# Nanobody design review: a DUF2007 domain-containing protein from Prolixibacteraceae

Target sequence: MEKDLVIVYSSDQDYQVQIAKELLDENEIESFTLNQHDSVIPTIGVIELYVNKKDQENAEKILKKLKN

Starting nanobody, numbered sequentially along the chain: QVQLQESGGGLVQPGGSLRLSCAASGLTSSNFVMSWYRQAPGKERELVATTLKRGDLTQYADSVKGRFTISRDNAKNTVSLQMNSLKPEDTAVYYCNLWRLKNGKEYDYWGQGTQVTVSS

Computed backbone of the complex, before any changes:
């Protein structure tokens, strides 16, 4: 049975995703990055950040601190 | 209790510089995201800069990139904002914010604000 992962953040700038991941880590939320490089759609440079579904609400609250 | 005190605001000419400082007292740890926000008259408060506990990870609003630099001193629980090349549109009350989420509980502390005025 795979964990239920949900997307909570995405950016085409690696530094932005690094900040988001570190912020989640500092708040003890495990997160995972995914590049969609191997699709037929050219998404190189778009990085998606996922968390376990149980953490979605807290992760979204945390990531609001990063609003542009 | 936790108290935040901003300082360093004032009146400055366009192109000038100011350094804001925020000292936090009553904290039992440095595990806070530290940020500067600003609010101009009649506008919503906006994020200016954020620094994580790992102080080399910073984020800036597009309108201030290259002109403002946030820094923090975890030993003193102090966050600062160096503001260079100031413009009239930077006029606002600037607020220090410390924030964290721990065990599902949100801790969100705000200072009283310091006025920055850039004369046109």
């Amino acid at each position: 049975m795979e964990k239920d992962l949900v997307i909570v953040y995405s950016s085409d700038q690696d530094y932005q995703v690094q900040i988001a991941k570190e912020l989640l880590d500092e708040n003890e939320i495990e997160s995972f990055t995914l590049n969609q490089h191997d699709s037929v759609i050219p998404t190189i440079g778009v990085i998606e950040l996922y968390v376990n579904k149980k953490d979605q609400e807290n992760a979204e609250k945390i990531l609001k601190k990063l609003k542009n | 209790q936790v108290q935040l005190q901003e300082s360093g605001g004032g009146l400055v000419q366009p192109g000038g510089s100011l350094r804001l400082s925020c000292a936090a007292s009553g904290l039992t740890s440095s595990n806070f995201v530290m940020s500067w926000y600003r609010q101009a008259p009649g506008k919503e408060r906006e994020l200016v800069a954020t620094t994580l506990k790992r102080g080399d990870l910073t984020q800036y609003a597009d309108s201030v990139k290259g002109r403002f630099t946030i820094s923090r001193d975890n030993a003193k629980n102090t966050v600062s904002l160096q503001m260079n090349s100031l413009k009239p549109e930077d006029t606002a009350v600037y607020y220090c914010n410390l924030w964290r989420l721990k065990n599902g509980k949100e801790y969100d502390y705000w200072g009283q604000g310091t006025q920055v005025t850039v004369s046109s």

All structures and binding outcomes here are computed, and none has been tested experimentally.

## Round 1: T50I + L101M

With T50I + L101M installed, the nanobody is predicted to be a better binder than the starting design. In CDR2, T50 has no stable contact, whereas the more hydrophobic I50 rests against target K65. In CDR3, M101 keeps the backbone hydrogen bond to target N27 and the contact with I62, while trading N58 for K61. Either change could be responsible, and both carry forward as the incumbent.

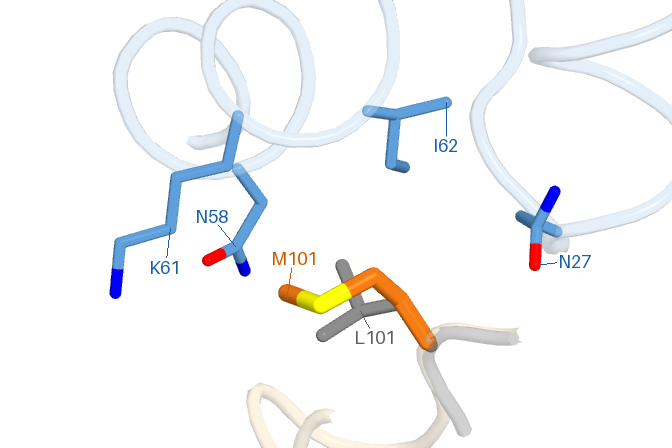
L101M beside target N27, N58, K61 and I62, with the old side chain gray, the new one orange and target residues blue. Each close-up shows one of several predicted models, with close polar atoms joined by dashes; the text counts only contacts that most of the models share.

## Round 2: W99Y

If W99Y is tested, it should come out ahead of the incumbent. Both CDR3 aromatics lie against target I62 and K65. The smaller ring may let its neighbors settle closer, since binder V33 now reaches target L23 and binder M101 reaches target N58. The change is kept.

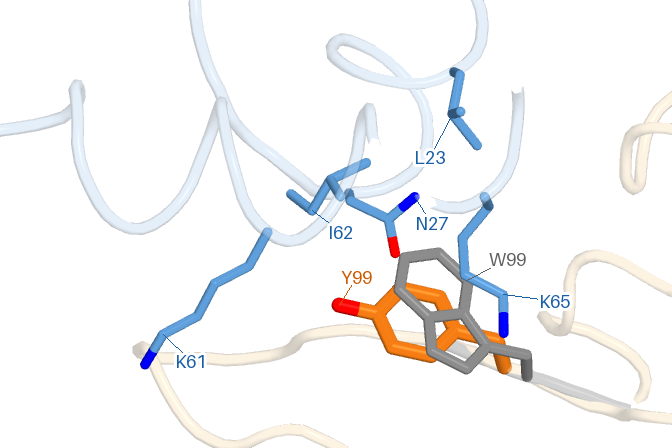
W99Y with target L23, N27, K61, I62 and K65.

## Round 3: N31K + K53Y + R54N

N31K + K53Y + R54N boosts predicted affinity. In CDR1, K31 meets target E26 where N31 had no lasting contact, plausibly a favorable pairing of charges. CDR2 positions 53 and 54 keep their backbone hydrogen bonds to E26 but give up packing against target E26 and E22, respectively. Binder R100 also gains a salt bridge to target E28. All three changes carry forward, their shares unresolved.

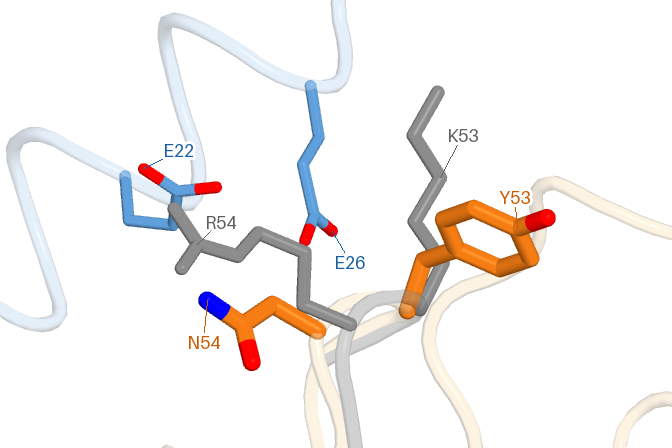
R54N and K53Y with target E22 and E26.

## Round 4: S30G

For S30G, the computed result is a gain in binding over the incumbent. Neither residue at this CDR1 position holds a target contact. The R100 salt bridge disappears, as do the contacts of binder L57 and T58 with target Y15. Glycine may ease the loop's conformation, but the contacts do not explain the gain. G30 is kept.

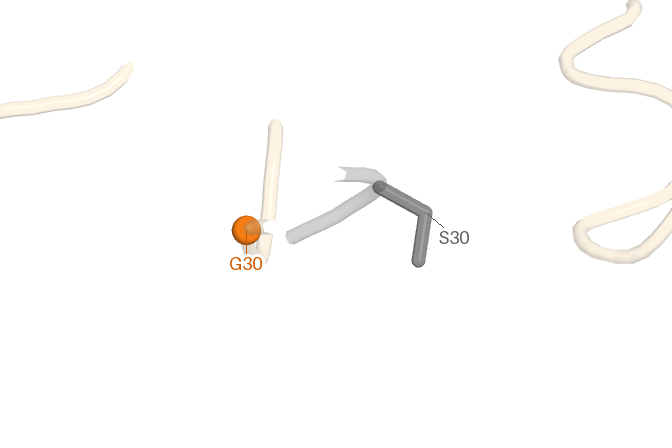
S30G, with the old binder laid onto the new pose and no target residue near enough to draw.

## Round 5: I50V + Y99L + E106I

With I50V + Y99L + E106I installed, the binder is expected to be far inferior. The model cannot place it reliably. In the incumbent, I50 touches target K65 and L66, Y99 covers target I62 and K65, and CDR3's E106 lies against target K61. Shrinking two side chains and removing an acid may weaken this whole patch. The variant is dropped.

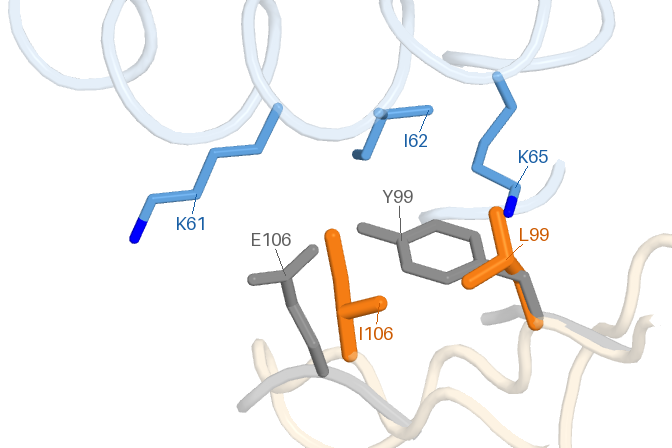
E106I and Y99L laid onto the incumbent's pose, with target K61, I62 and K65.

## Round 6: L57K

L57K should come out behind the incumbent. In CDR2, lysine retains leucine's contacts with target I19 and E22 but loses Q18. Binder N54 gains a hydrogen bond to E22, while framework Y37 loses its bond to target K65. Hydrophobic cover here seems more useful than a positive charge near E22, and L57 stays.

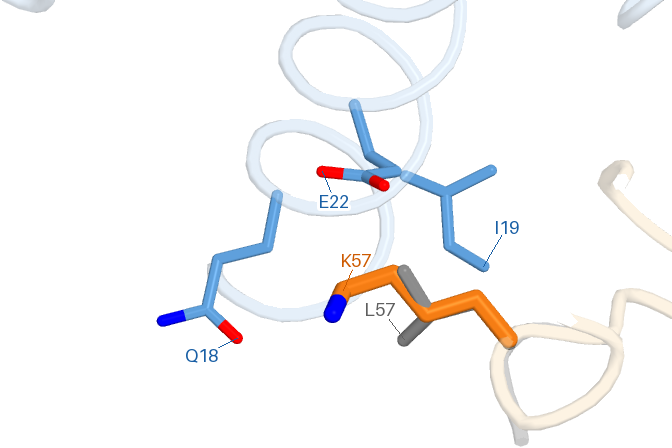
L57K with target Q18, I19 and E22.

## Round 7: K31N + Y99E + E106D

K31N + Y99E + E106D severely compromises predicted affinity. No dependable binding geometry emerges. The changes remove the lysine beside target E26, replace the ring over target I62 with a charge, and shorten the acid beside target K61. Any of these could contribute, and none is kept.

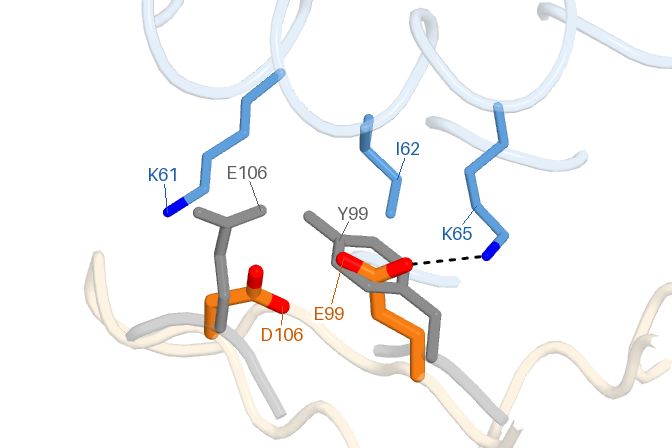
Y99E and E106D with target K61, I62 and K65.

## Round 8: D108R

For D108R, modeled binding shows a large loss relative to the incumbent. CDR3's D108 forms a salt bridge with target K65, and with arginine there the complex no longer models convincingly. The likely cause is that attraction becomes repulsion at a lysine that binder Y37, I50, N97 and Y99 also engage. D108 stays.

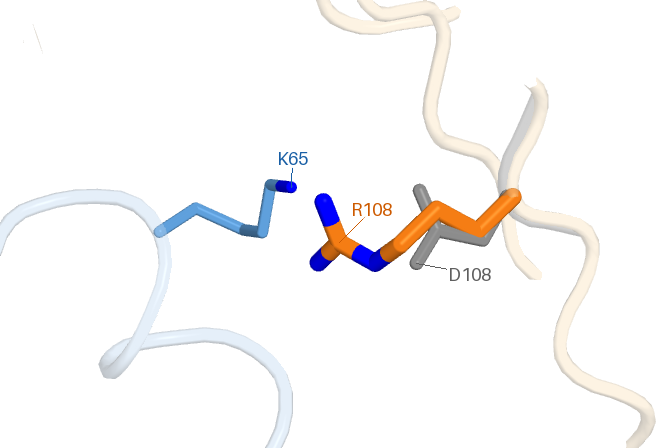
D108R laid onto the incumbent's pose, with target K65.

## Round 9: V33T

With V33T installed, the nanobody is predicted to be about equivalent to the incumbent. Threonine resembles valine in shape and keeps this CDR1 position against target L23, so the added hydroxyl appears tolerated. Binder L57 and T58 regain target Y15 without evident benefit. The incumbent keeps V33.

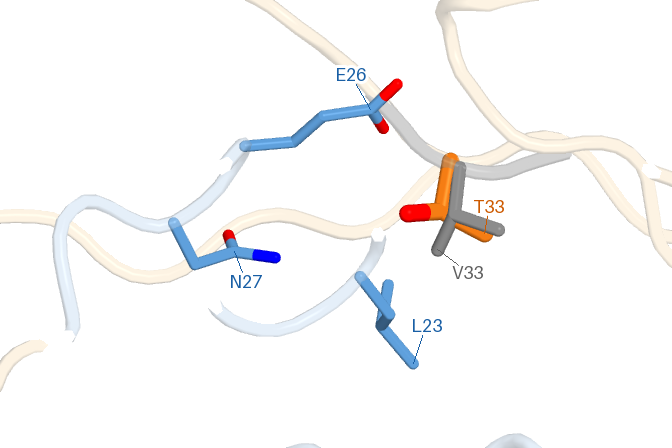
V33T with target L23, E26 and N27.

## Round 10: Y53R + G104S

If tested, Y53R + G104S should fall far behind the incumbent. R53 keeps the backbone bond to target E26 and adds packing and a salt bridge with target E22. In CDR3, S104 hydrogen-bonds to target N58, which glycine only grazed. However, binder K31 loses target E26, binder I50 loses target K65, and Y37's bond moves to the K65 backbone. The new polar contacts apparently cannot offset this rearrangement, and both changes are dropped.

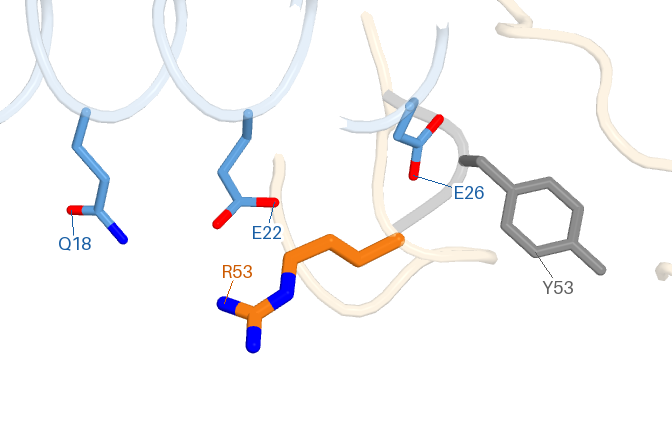
Y53R with target Q18, E22 and E26.

## Round 11: Y53R

Y53R alone sharply reduces predicted affinity. Arginine again leans on target E22, now without the salt bridge, and the same disruptions recur at binder K31, Y37 and I50. G104S is therefore not needed for the loss. Arginine seems to pull the binder into a poorer fit, so Y53 stays.

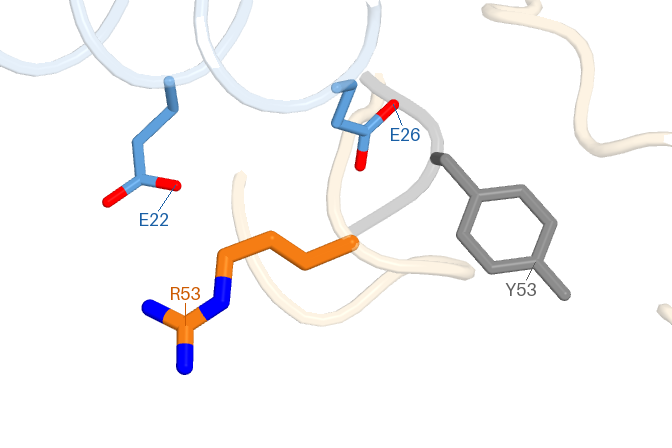
Y53R with target E22 and E26.

## Round 12: K31N

For K31N, the computed binding result is a loss relative to the incumbent. The shorter, neutral asparagine only brushes target E26, suggesting that lysine's reach or charge matters and that it contributed in round 3. K31 is retained.

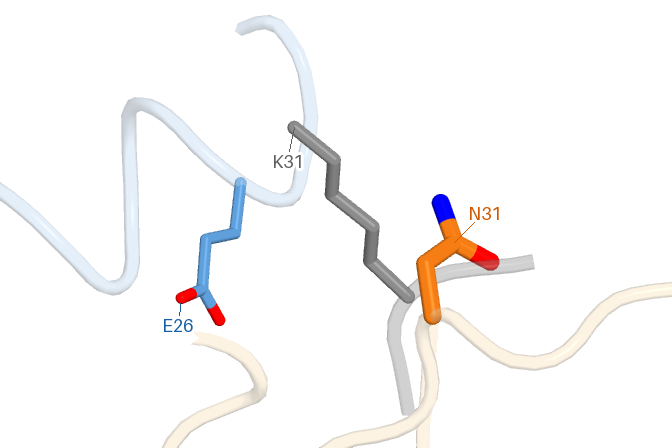
K31N with target E26.

## Round 13: Y99A

With Y99A installed, the binder is expected to be inferior. Alanine still touches target K65 but cannot reach I62. Binder Y37, L47 and E106 also lose contacts with target K65, L66 and K61, respectively, although binder M101 gains packing against target N27. The ring probably supports the surrounding interface, and Y99 stays.

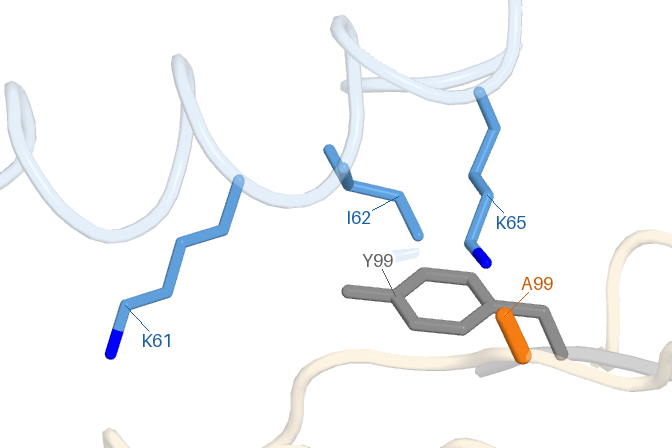
Y99A with target K61, I62 and K65.

## Round 14: L52N + T58M + Y99Q

L52N + T58M + Y99Q should finish far behind the incumbent. Its placement on the target is uncertain. In the incumbent, CDR2's L52 nestles among target I19, E22, L23 and E26, while T58 only skims I19. Putting polar amides at both 52 and 99 plausibly strips hydrophobic cover, though no change is isolated. All are discarded.

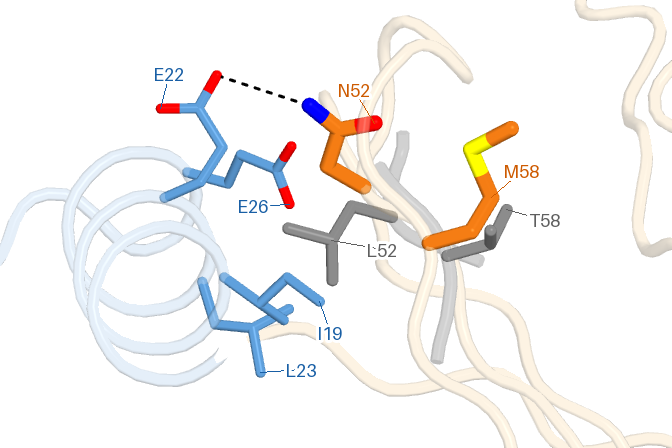
L52N and T58M with target I19, E22, L23 and E26.

## Round 15: I50T + Y53K + M101L

I50T + Y53K + M101L greatly weakens predicted affinity. These reversions leave no trustworthy model of the complex. They remove the isoleucine against target K65 and L66, the tyrosine beside E26, and the methionine spanning N58, K61 and I62. The starting design accommodates all three original residues, so their effect may depend on the other changes since made. The incumbent stands.

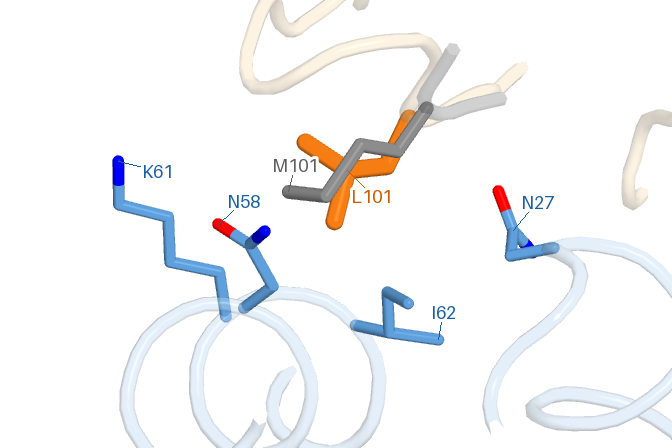
M101L with target N27, N58, K61 and I62.

## Round 16: I50R + T58I

For I50R + T58I, the modeled result is a large loss of binding. No reliable pose is found. Arginine would bring bulk and positive charge to the spot where I50 meets target K65 and L66, a plausible cause, although T58I near target I19 cannot be excluded. Neither is kept.

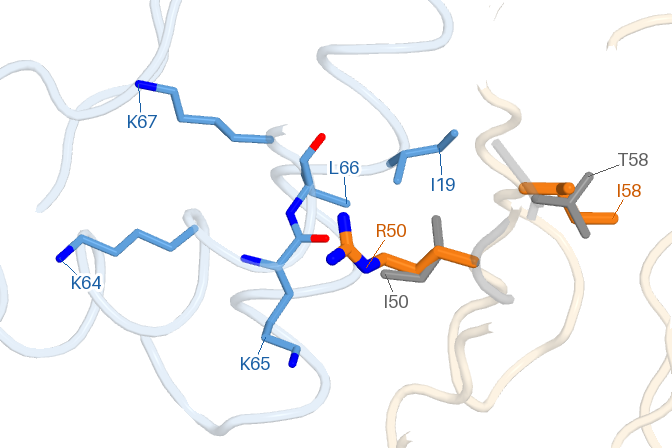
I50R and T58I laid onto the incumbent's pose, with target I19, K64, K65, L66 and K67.

## Round 17: N97E

With N97E installed, the nanobody is predicted to be a poorer binder. This CDR3 position exchanges a hydrogen bond to target K65 for a salt bridge, but binder L47, I50 and Q59 all lose contact with target L66. The longer acid may shift the fit at a lysine already paired with binder D108. N97 stays.

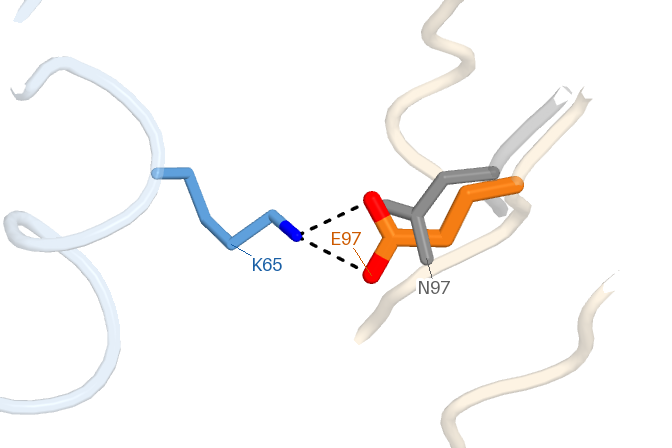
N97E with target K65.

## Round 18: I50T + Y53W

If tested, I50T + Y53W should trail the incumbent by a wide margin. The model settles on no credible arrangement. Threonine offers less hydrophobic surface to target K65 and L66, and tryptophan adds bulk near target E26. Their effects cannot be separated, and both are dropped.

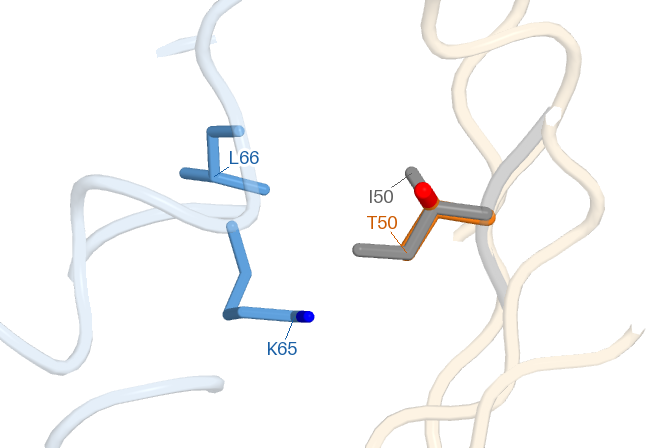
I50T laid onto the incumbent's pose, with target K65 and L66.

## The final design and what the target favors

The best design is the incumbent from round 4, carrying S30G + N31K + T50I + K53Y + R54N + W99Y + L101M. Its interface is modeled with confidence, and its predicted binding is far better than the starting design's.

Final sequence: QVQLQESGGGLVQPGGSLRLSCAASGLTSGKFVMSWYRQAPGKERELVAITLYNGDLTQYADSVKGRFTISRDNAKNTVSLQMNSLKPEDTAVYYCNLYRMKNGKEYDYWGQGTQVTVSS

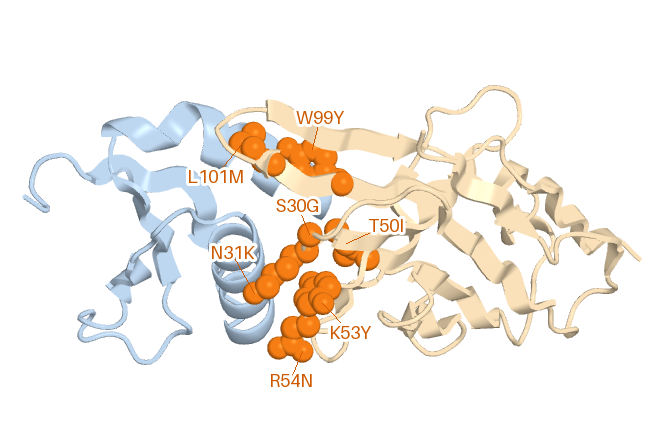
The final complex, with the target pale blue, the binder pale orange and side chains that differ from the start as orange spheres.

Around target I62, K65 and L66, the predictions favor hydrophobic cover from binder I50, Y99 and M101. Tyrosine outperforms tryptophan and alanine at 99, while the evidence for 50 and 101 comes only from combined changes. Target K65 is best served by the acid at binder 108 and neutral hydrogen-bonding partners at 37 and 97.

Along target I19, E22, L23 and E26, the favored design has leucines at binder 52 and 57, valine or threonine at 33, and lysine at 31. Y53 and N54 hold target E26 through backbone hydrogen bonds. Glycine is preferred to serine at binder 30, despite making no contact.

The predictions argue against arginine at binder 53 or 108, lysine at 57 and glutamate at 97. Every tested combination that replaces I50 also fares badly. On this target, a new salt bridge or hydrogen bond is not expected to help if it comes at the cost of the fit around K65 and L66.